# An antibody at the surface of a STAS domain

The surface this antibody covers is made of helices and neighbouring loops, with hydrophobic side chains lying among charged ones. It belongs to a STAS domain-containing protein from Streptosporangiales, and our binder is an Fv, the paired heavy and light variable domains.

Target sequence: MYDRRPPRSRMTFETDDRARVTLVSHPFGLRITGEIDRGNRHLLAGALTWALLAGSHDIRLDLSGLTFIDVAGMRLIVTAAARLSSDREVILDPISPAVRRVLSLTGWDQAPGLRVCS

Starting antibody: VH: EVQLLESGGDLIQPGGSLRLSCAASGVTLSNYYMSWVRQAPGKGLEWVSIILDADITRYADSVKGRFTISRDNSKNTLYLQMHSLRAEDTAVYYCARENKRSSMDVWGKGTTVTVSS VL: DIVMTQSPSFLSASVGDRVTITCRASQGIDNYLAWYQQKPGKAPKLLIQADGTLHSGVPSRFSGSGSGTEFTLTISSLQPEDFATYYCQQAYGRSLTFGQGTKVEIK

In silico complex, binder last:
């Protein structure tokens, strides 16, 4: 069977049945929808690694459609922000109620290199 | 079938120590936020503590500094270590699992702690 | 701590009645409010999840509404098995405070 993947660059990442991660241009970043947990956290990890390496821009995350993220998933985002040079940020804009819950419980809304917009 | 079973409740004198356990079956506890909730006789529900992972725990002000929540993943068991017990700690203690919608969807049957001179 | 205030504390009703219980938060909690039912000698049971959705296996006569600071649990047609105590609980802050409870009794 012919395996035809969509015309793909860094624009769209692989999805599973519970989450989708999409590259966004202008502003540079990612859109994440669905649920992130132990079974698919690697999708988020891969996308963040790509975004870290892809350039020198801030990384904007549209998390408005992220209905669940566990602590380990949020730690991936916080770790990515900490790895950026001091002139770059990870910007969470907008966030969902689920993201707000994890940020509130952890206190990571004040993490180095992270900016939260709601 | 997910089940939570608390144990370790006892009659103890003020100032004493006690450790409660919550054994889980049908679920891996490390995949979920877990809470202790207590209910004094004839009173309402009072949240006691939550564990998110080994580094991140939260406590009600009434127990902070006296109680410690922890989890042993190899035994799939949640713990509440209680020290400096007071009469007002007398209650049924429940463990509860928080689901992905930030709600406690599975509860144990409770274990009774009585603090009396 | 976020203080949760339920009203009424007691409610007397007949089978078939529409029952409304109100929960007010001392600050905004978005939609992070859950509702529980508890019968004597039993553990609490989840009814309405913090996103406003009905928990699995809960009858459709139960519904939750509200956001921000004011929330309502509605039982559209009270059944004999619904006589119980009901609690709201916020899951927004670092503490997970409950309301004082509302006991629903037979009239």
């Amino acid at each position: 069977m012919y395996d035809r993947r969509p015309p793909r660059s860094r624009m769209t990442f692989e999805t599973d049945d519970r989450a989708r991660v999409t590259l966004v241009s202008h502003p540079f970043g990612l859109r994440i929808t669905g649920e992130i947990d132990r079974g698919n956290r690697h999708l988020l990890a891969g996308a963040l690694t790509w975004a870290l390496l892809a350039g020198s821009h801030d990384i904007r995350l549209d998390l408005s459609g992220l209905t669940f993220i566990d602590v380990a998933g949020m730690r991936l985002i916080v770790t990515a922000a900490a790895r950026l040079s001091s002139d770059r940020e990870v910007i969470l804009d907008p966030i969902s109620p689920a993201v707000r819950r994890v940020l509130s419980l952890t206190g990571w809304d004040q993490a180095p290199g992270l900016r939260v917009c709601s | 079938e997910v089940q939570l079973l608390e144990s370790g409740g006892d009659l103890i004198q003020p100032g004493g120590s006690l450790r409660l356990s919550c054994a889980a079956s049908g679920v891996t506890l490390s995949n979920y936020y877990m809470s202790w909730v207590r209910q004094a006789p004839g009173k309402g529900l009072e949240w006691v503590s939550i564990i998110l992972d080994a580094d991140i725990t939260r406590y009600a002000d009434s127990v902070k500094g006296r109680f410690t929540i922890s989890r042993d993943n190899s035994k799939n068991t949640l713990y509440l270590q209680m020290h400096s017990l007071r009469a007002e700690d007398t209650a049924v203690y429940y463990c509860a699992r928080e689901n992905k919608r930030s709600s406690m969807d599975v509860w144990g049957k409770g274990t009774t702690v009585t603090v009396s001179s | 701590d976020i203080v949760m205030t339920q009203s009424p504390s007691f409610l007397s009703a007949s089978v078939g009645d529409r029952v409304t219980i109100t929960c007010r938060a001392s600050q905004g909690i978005d939609n992070y409010l859950a509702w529980y039912q508890q019968k004597p000698g039993k553990a609490p049971k989840l009814l309405i999840q913090a996103d406003g959705t009905l928990h699995s296996g809960v009858p459709s006569r139960f519904s939750g509404s509200g956001s921000g600071t004011e929330f309502t649990l509605t039982i559209s047609s009270l059944q004999p098995e619904d006589f119980a105590t009901y609690y709201c609980q916020q899951a927004y802050g670092r503490s997970l405070t409950f309301g004082q409870g509302t006991k629903v009794e037979i009239k």

All structures and outcomes here are computed, and none has been confirmed by experiment. Numbering runs sequentially along each chain, and antibody residues are marked heavy or light. We compare each design with its parent, the best design up to that point.

## Around target V71 and R101

We begin with heavy N31G/D53H/E98L, which is predicted to be severely damaging. In the parent, heavy N31 grazes target R38, while heavy D53 and E98 form salt bridges with target R75 and R101. The variant cannot be placed reliably on the target, perhaps because both acids are gone.

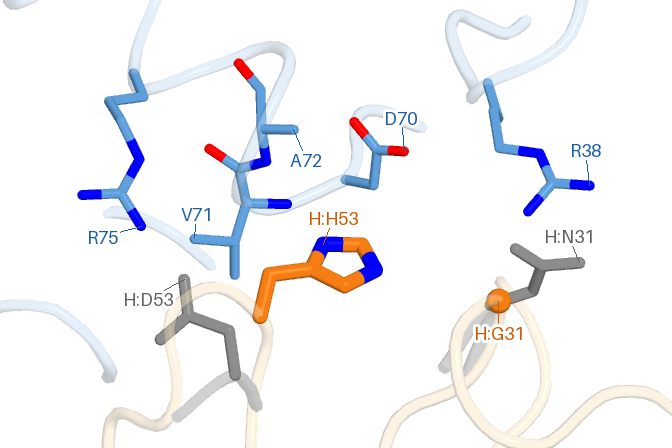
Heavy D53H and N31G, laid onto the parent's pose near target R38, V71 and R75, with old side chains gray, new ones orange and target residues blue. The close-ups each come from a single predicted structure, whose polar contacts are dashed; only those that persist from model to model count as bonds in the text.

With heavy S102T, predicted binding is essentially unchanged. Threonine still rests against target R101 but lacks serine's hydrogen bond to it, while heavy D53 trades target R75 for contacts with D70 and the V71 backbone. We keep the serine.

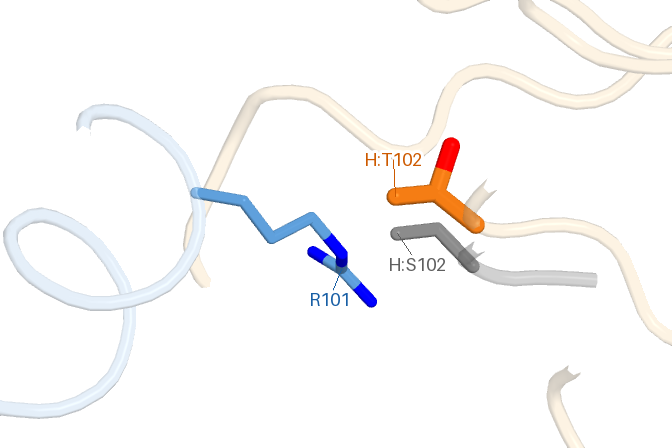
Heavy S102T beside target R101.

Heavy Y33E/I50Y with light Y32A is predicted to bind far more weakly. In the parent, heavy Y33 lies against target V71 and L105, heavy I50 skims target R101, and light Y32 leans on target P97 and R101. No trustworthy complex emerges, and putting a charge against hydrophobic side chains is one plausible cause.

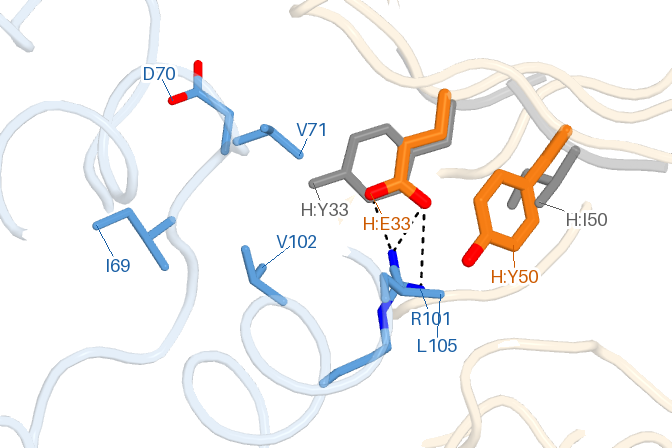
Heavy Y33E and I50Y near target V71, R101 and L105.

Heavy L52I is predicted to be tolerated, without a clear gain. Both isomers touch target V71 and L105, so moving the branch seems to matter little. Leucine stays.

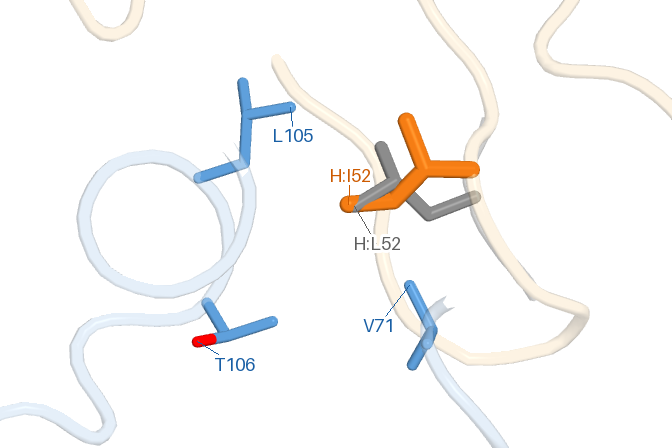
Heavy L52I with target V71, L105 and T106.

## The light chain and target R100

Light Y32D is predicted to improve binding. Tyrosine contacts target P97 and R101 and hydrogen bonds to the backbone of P97 and A98; aspartate exchanges all this for a salt bridge with target R100. Heavy D53 again leaves target R75. Charge pairing apparently suits this basic helix better than the ring does, and this design becomes the parent.

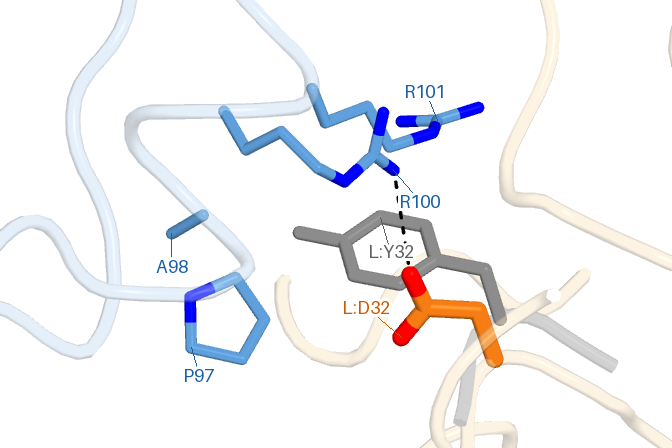
Light Y32D among target P97, A98, R100 and R101.

For heavy S102Y with light D30W, predicted binding is sharply reduced. Large aromatics replace a serine hydrogen bonded to target R101 and an aspartate at the fringe of target R100. The model finds no dependable arrangement, so we cannot blame either one.

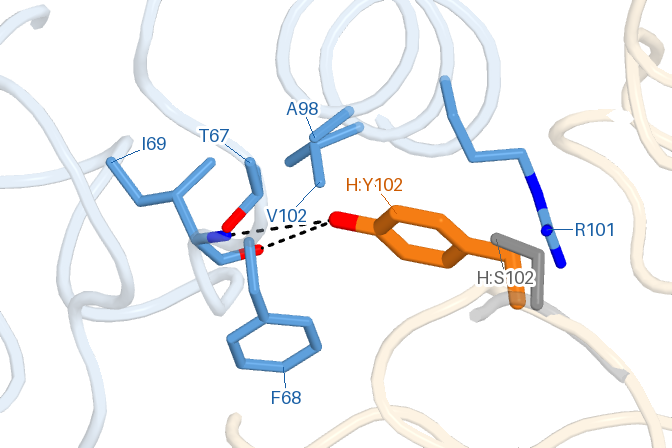
Heavy S102Y near target F68, I69, R101 and V102.

Heavy N31R with light Y92F is predicted to weaken binding. The new arginine finds no lasting partner, and might be repelled by target R38, which the asparagine brushes. Light F92 still lies against target R100, though its backbone hydrogen bond moves from there to target S104. The two effects cannot be separated.

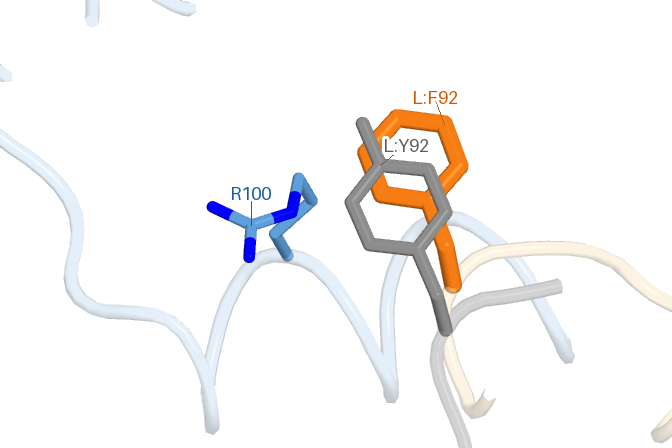
Light Y92F beside target R100.

## From target L105 to E35 and R38

Heavy L52W/D53I with light R94F is predicted to impair binding severely. Tryptophan adds bulk where leucine meets target V71 and L105. The other substitutions remove polar side chains from heavy D53, which hydrogen bonds to the backbone of target V71 and A72, and light R94, which does so at target S104. With the variant's placement uncertain, crowding and lost hydrogen bonds are only candidate explanations.

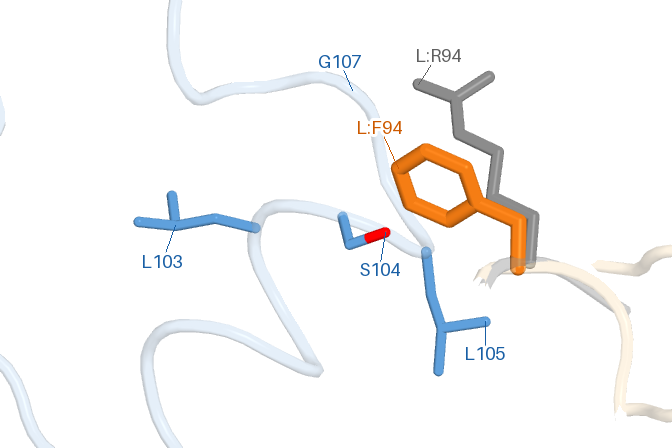
Light R94F, laid onto the parent's pose near target S104, L105 and G107.

Heavy A54N/R58E/K100R is predicted to be highly damaging. In the parent, heavy A54 touches target V71, heavy R58 hydrogen bonds to the target L105 backbone, and heavy K100 pairs with target E35 and D37. We get no credible pose. Heavy R58E is a chemical suspect, since glutamate cannot donate a hydrogen bond to a backbone carbonyl.

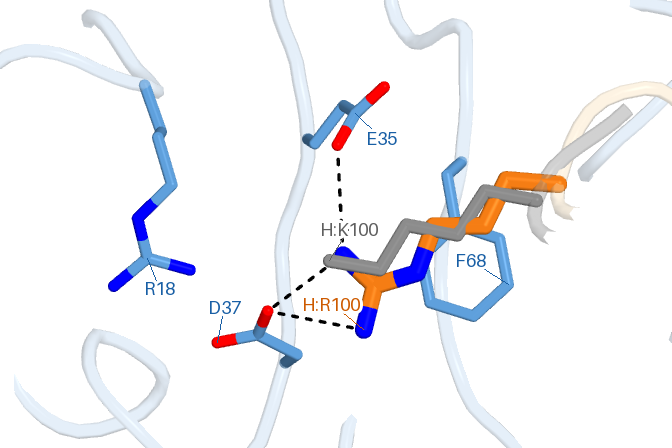
Heavy K100R near target R18, E35, D37 and F68.

Heavy Y33F/K100R with light D30W is predicted to bind more tightly. Heavy F33 settles against target V71, V102 and L105, which the tyrosine only skims in this parent. Heavy R100 keeps the salt bridges to target E35 and D37 and adds close contact with D37. Light W30 reaches target R100 and S118, while heavy S102 lets go of target R101.

We carry all three forward without crediting any one. Notice that heavy K100R and light D30W each appear earlier in a poorly faring combination, so a group's outcome need not describe its members.

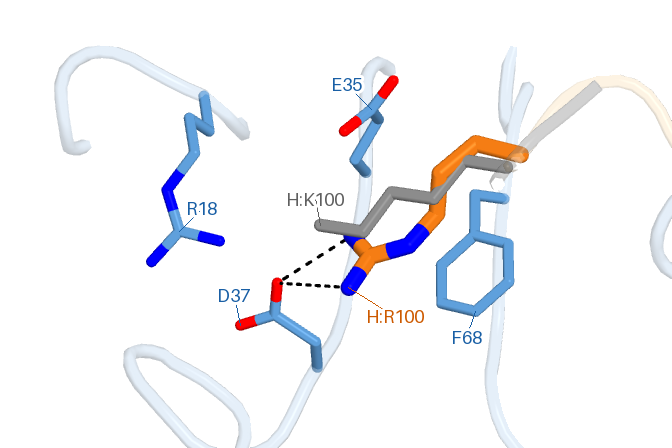
Heavy K100R with target R18, E35, D37 and F68.

Heavy N31D/S102Y is predicted to be advantageous. The aspartate turns a glancing contact with target R38 into a salt bridge. Where serine hardly reaches target R101, tyrosine nestles among target F68, A98, R101 and V102 and hydrogen bonds to the I69 backbone. Light A91 loses its backbone hydrogen bond to target R101, but the pair joins the parent. Heavy S102Y, too, fares differently in a different setting.

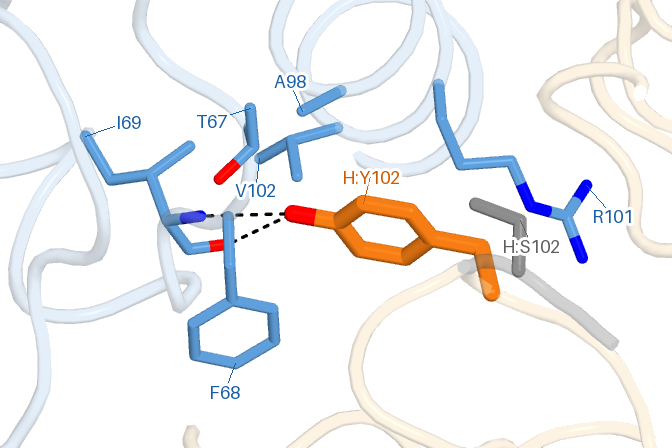
Heavy S102Y among target F68, I69, A98, R101 and V102.

With heavy D31G/D53N/E98D, predicted binding is reduced. Glycine gives up target R38, and asparagine loses the backbone hydrogen bonds to target V71 and A72. Heavy D98 keeps its charge but no longer holds target R101, probably because it is too short. The salt bridge from heavy R101 to target E35 also disappears.

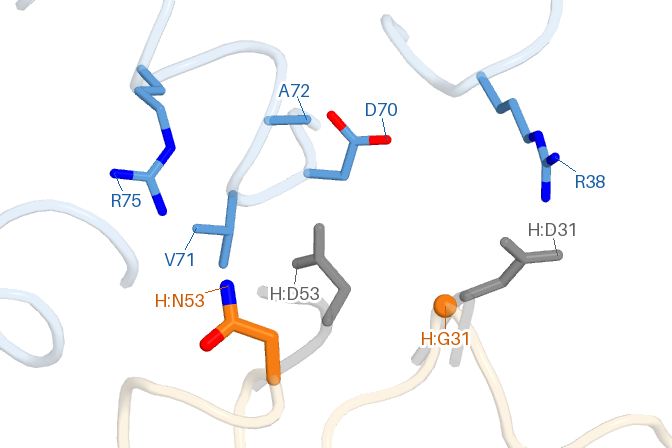
Heavy D53N and D31G near target R38, D70, V71 and A72.

## The sites beside target F68 and V71

Heavy Y102V with light N31D is predicted to weaken binding greatly. Valine touches target P97, A98 and R101 but misses F68, V102 and the I69 backbone, and heavy F33 slips off target V71 and L105. Light D31 turns a marginal contact with target R100 into a salt bridge, which evidently does not compensate.

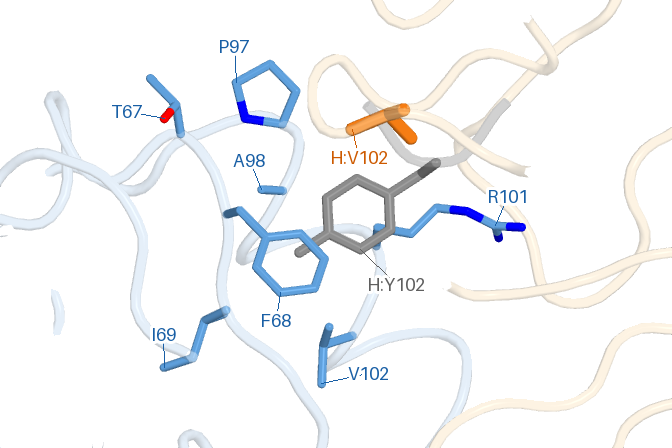
Heavy Y102V near target F68, I69, P97, A98 and R101.

Heavy D31Y/L52N with light A91Q is predicted to impair binding. Tyrosine lies against target R38 without the charge pairing, and heavy R101 loses target E35. Heavy N52 still meets target V71 and L105, and light Q91, like alanine, scarcely reaches target R101. The lost salt bridges may explain the decline.

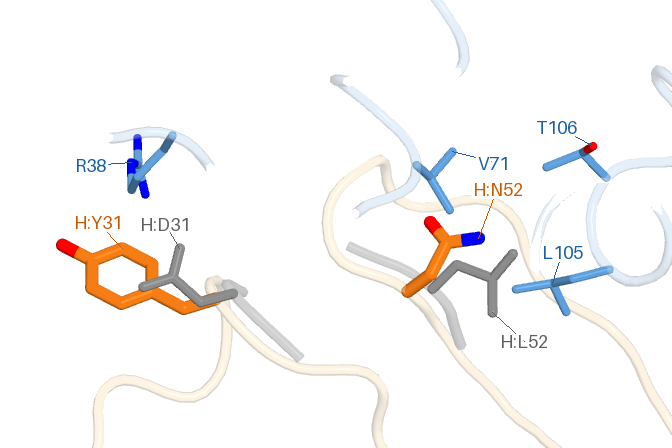
Heavy L52N and D31Y with target R38, V71 and L105.

Heavy L52Y alone is predicted to bind much more weakly. The ring keeps leucine's contacts with target V71 and L105, but heavy F33 loses target L105, heavy R58 its hydrogen bond to the target T106 backbone, and light W30 its touch on target S118. Extra bulk here seems to push other contacts out of place.

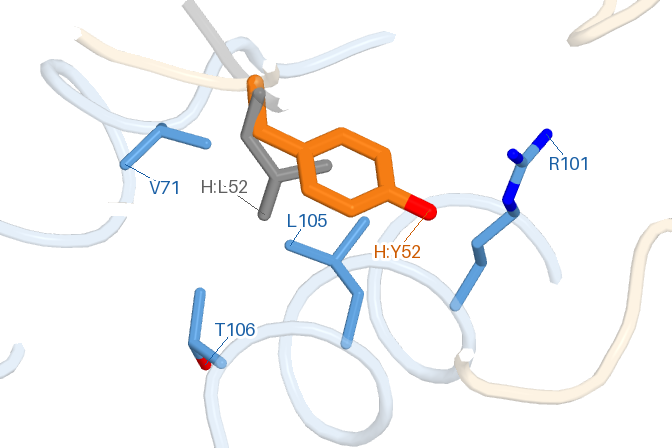
Heavy L52Y near target V71, L105 and T106.

Heavy Y102V by itself is predicted to be damaging. Valine again misses target F68, V102 and the I69 backbone, and heavy F33 shifts from target V71 and L105 toward F68 and D70. This isolates the tyrosine's value, which probably lies in its reach and hydrogen bonding. The drop is smaller than with light N31D included, so that added salt bridge brings no apparent benefit.

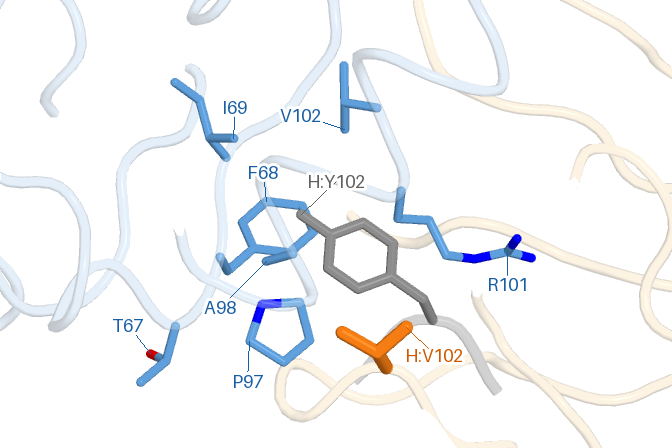
Heavy Y102V with target F68, P97, A98, R101 and V102.

Heavy L52S is predicted to strengthen binding, and we keep it. Serine retains target V71 and gives up L105, while heavy A54 gains target A72. A smaller residue may let this loop, CDR-H2, sit closer, which would fit the neutral result with isoleucine and the poor one with tyrosine.

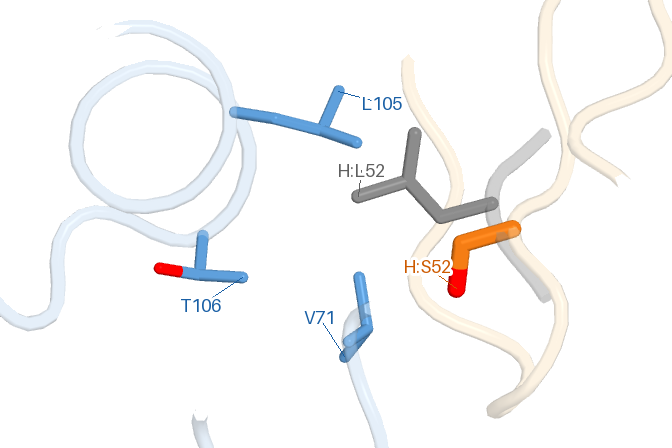
Heavy L52S beside target V71, L105 and T106.

## What the surface asks for

That last design is the best overall, carrying heavy N31D/Y33F/L52S/K100R/S102Y and light D30W/Y32D. Its modelled interface is confident, and its predicted binding is far better than at the start.

Final antibody: VH: EVQLLESGGDLIQPGGSLRLSCAASGVTLSDYFMSWVRQAPGKGLEWVSIISDADITRYADSVKGRFTISRDNSKNTLYLQMHSLRAEDTAVYYCARENRRYSMDVWGKGTTVTVSS VL: DIVMTQSPSFLSASVGDRVTITCRASQGIWNDLAWYQQKPGKAPKLLIQADGTLHSGVPSRFSGSGSGTEFTLTISSLQPEDFATYYCQQAYGRSLTFGQGTKVEIK

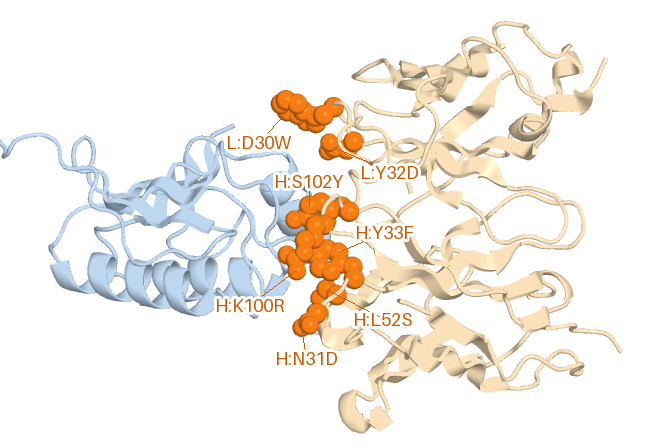
The final complex, with the target pale blue, the antibody pale orange and the side chains that differ from the start as orange spheres.

The predictions favor aromatic cover for the hydrophobic centre, with heavy F33 on target V71 and L105, and heavy Y102 reaching target F68, V102 and the I69 backbone. Beside them, heavy position 52 does best with a small serine.

Around that centre they favor complementary charges: light D32 for target R100, heavy D31 for target R38, heavy E98 for target R101, and heavy R100 and R101 for the acidic patch at target E35 and D37. Light W30 and Y92 also lie against target R100, while heavy D53, heavy R58 and light R94 hydrogen bond to the target's backbone. Support is firmest for light D32, heavy S52 and heavy Y102, each tested by a single substitution.

The predictions argue against a large ring at heavy 52, against shrinking heavy Y102 to valine and, less directly, against stripping away the established charge pairs and backbone hydrogen bonds. Nor do they reward every extra salt bridge, so each new contact has to be judged along with what happens to its neighbours.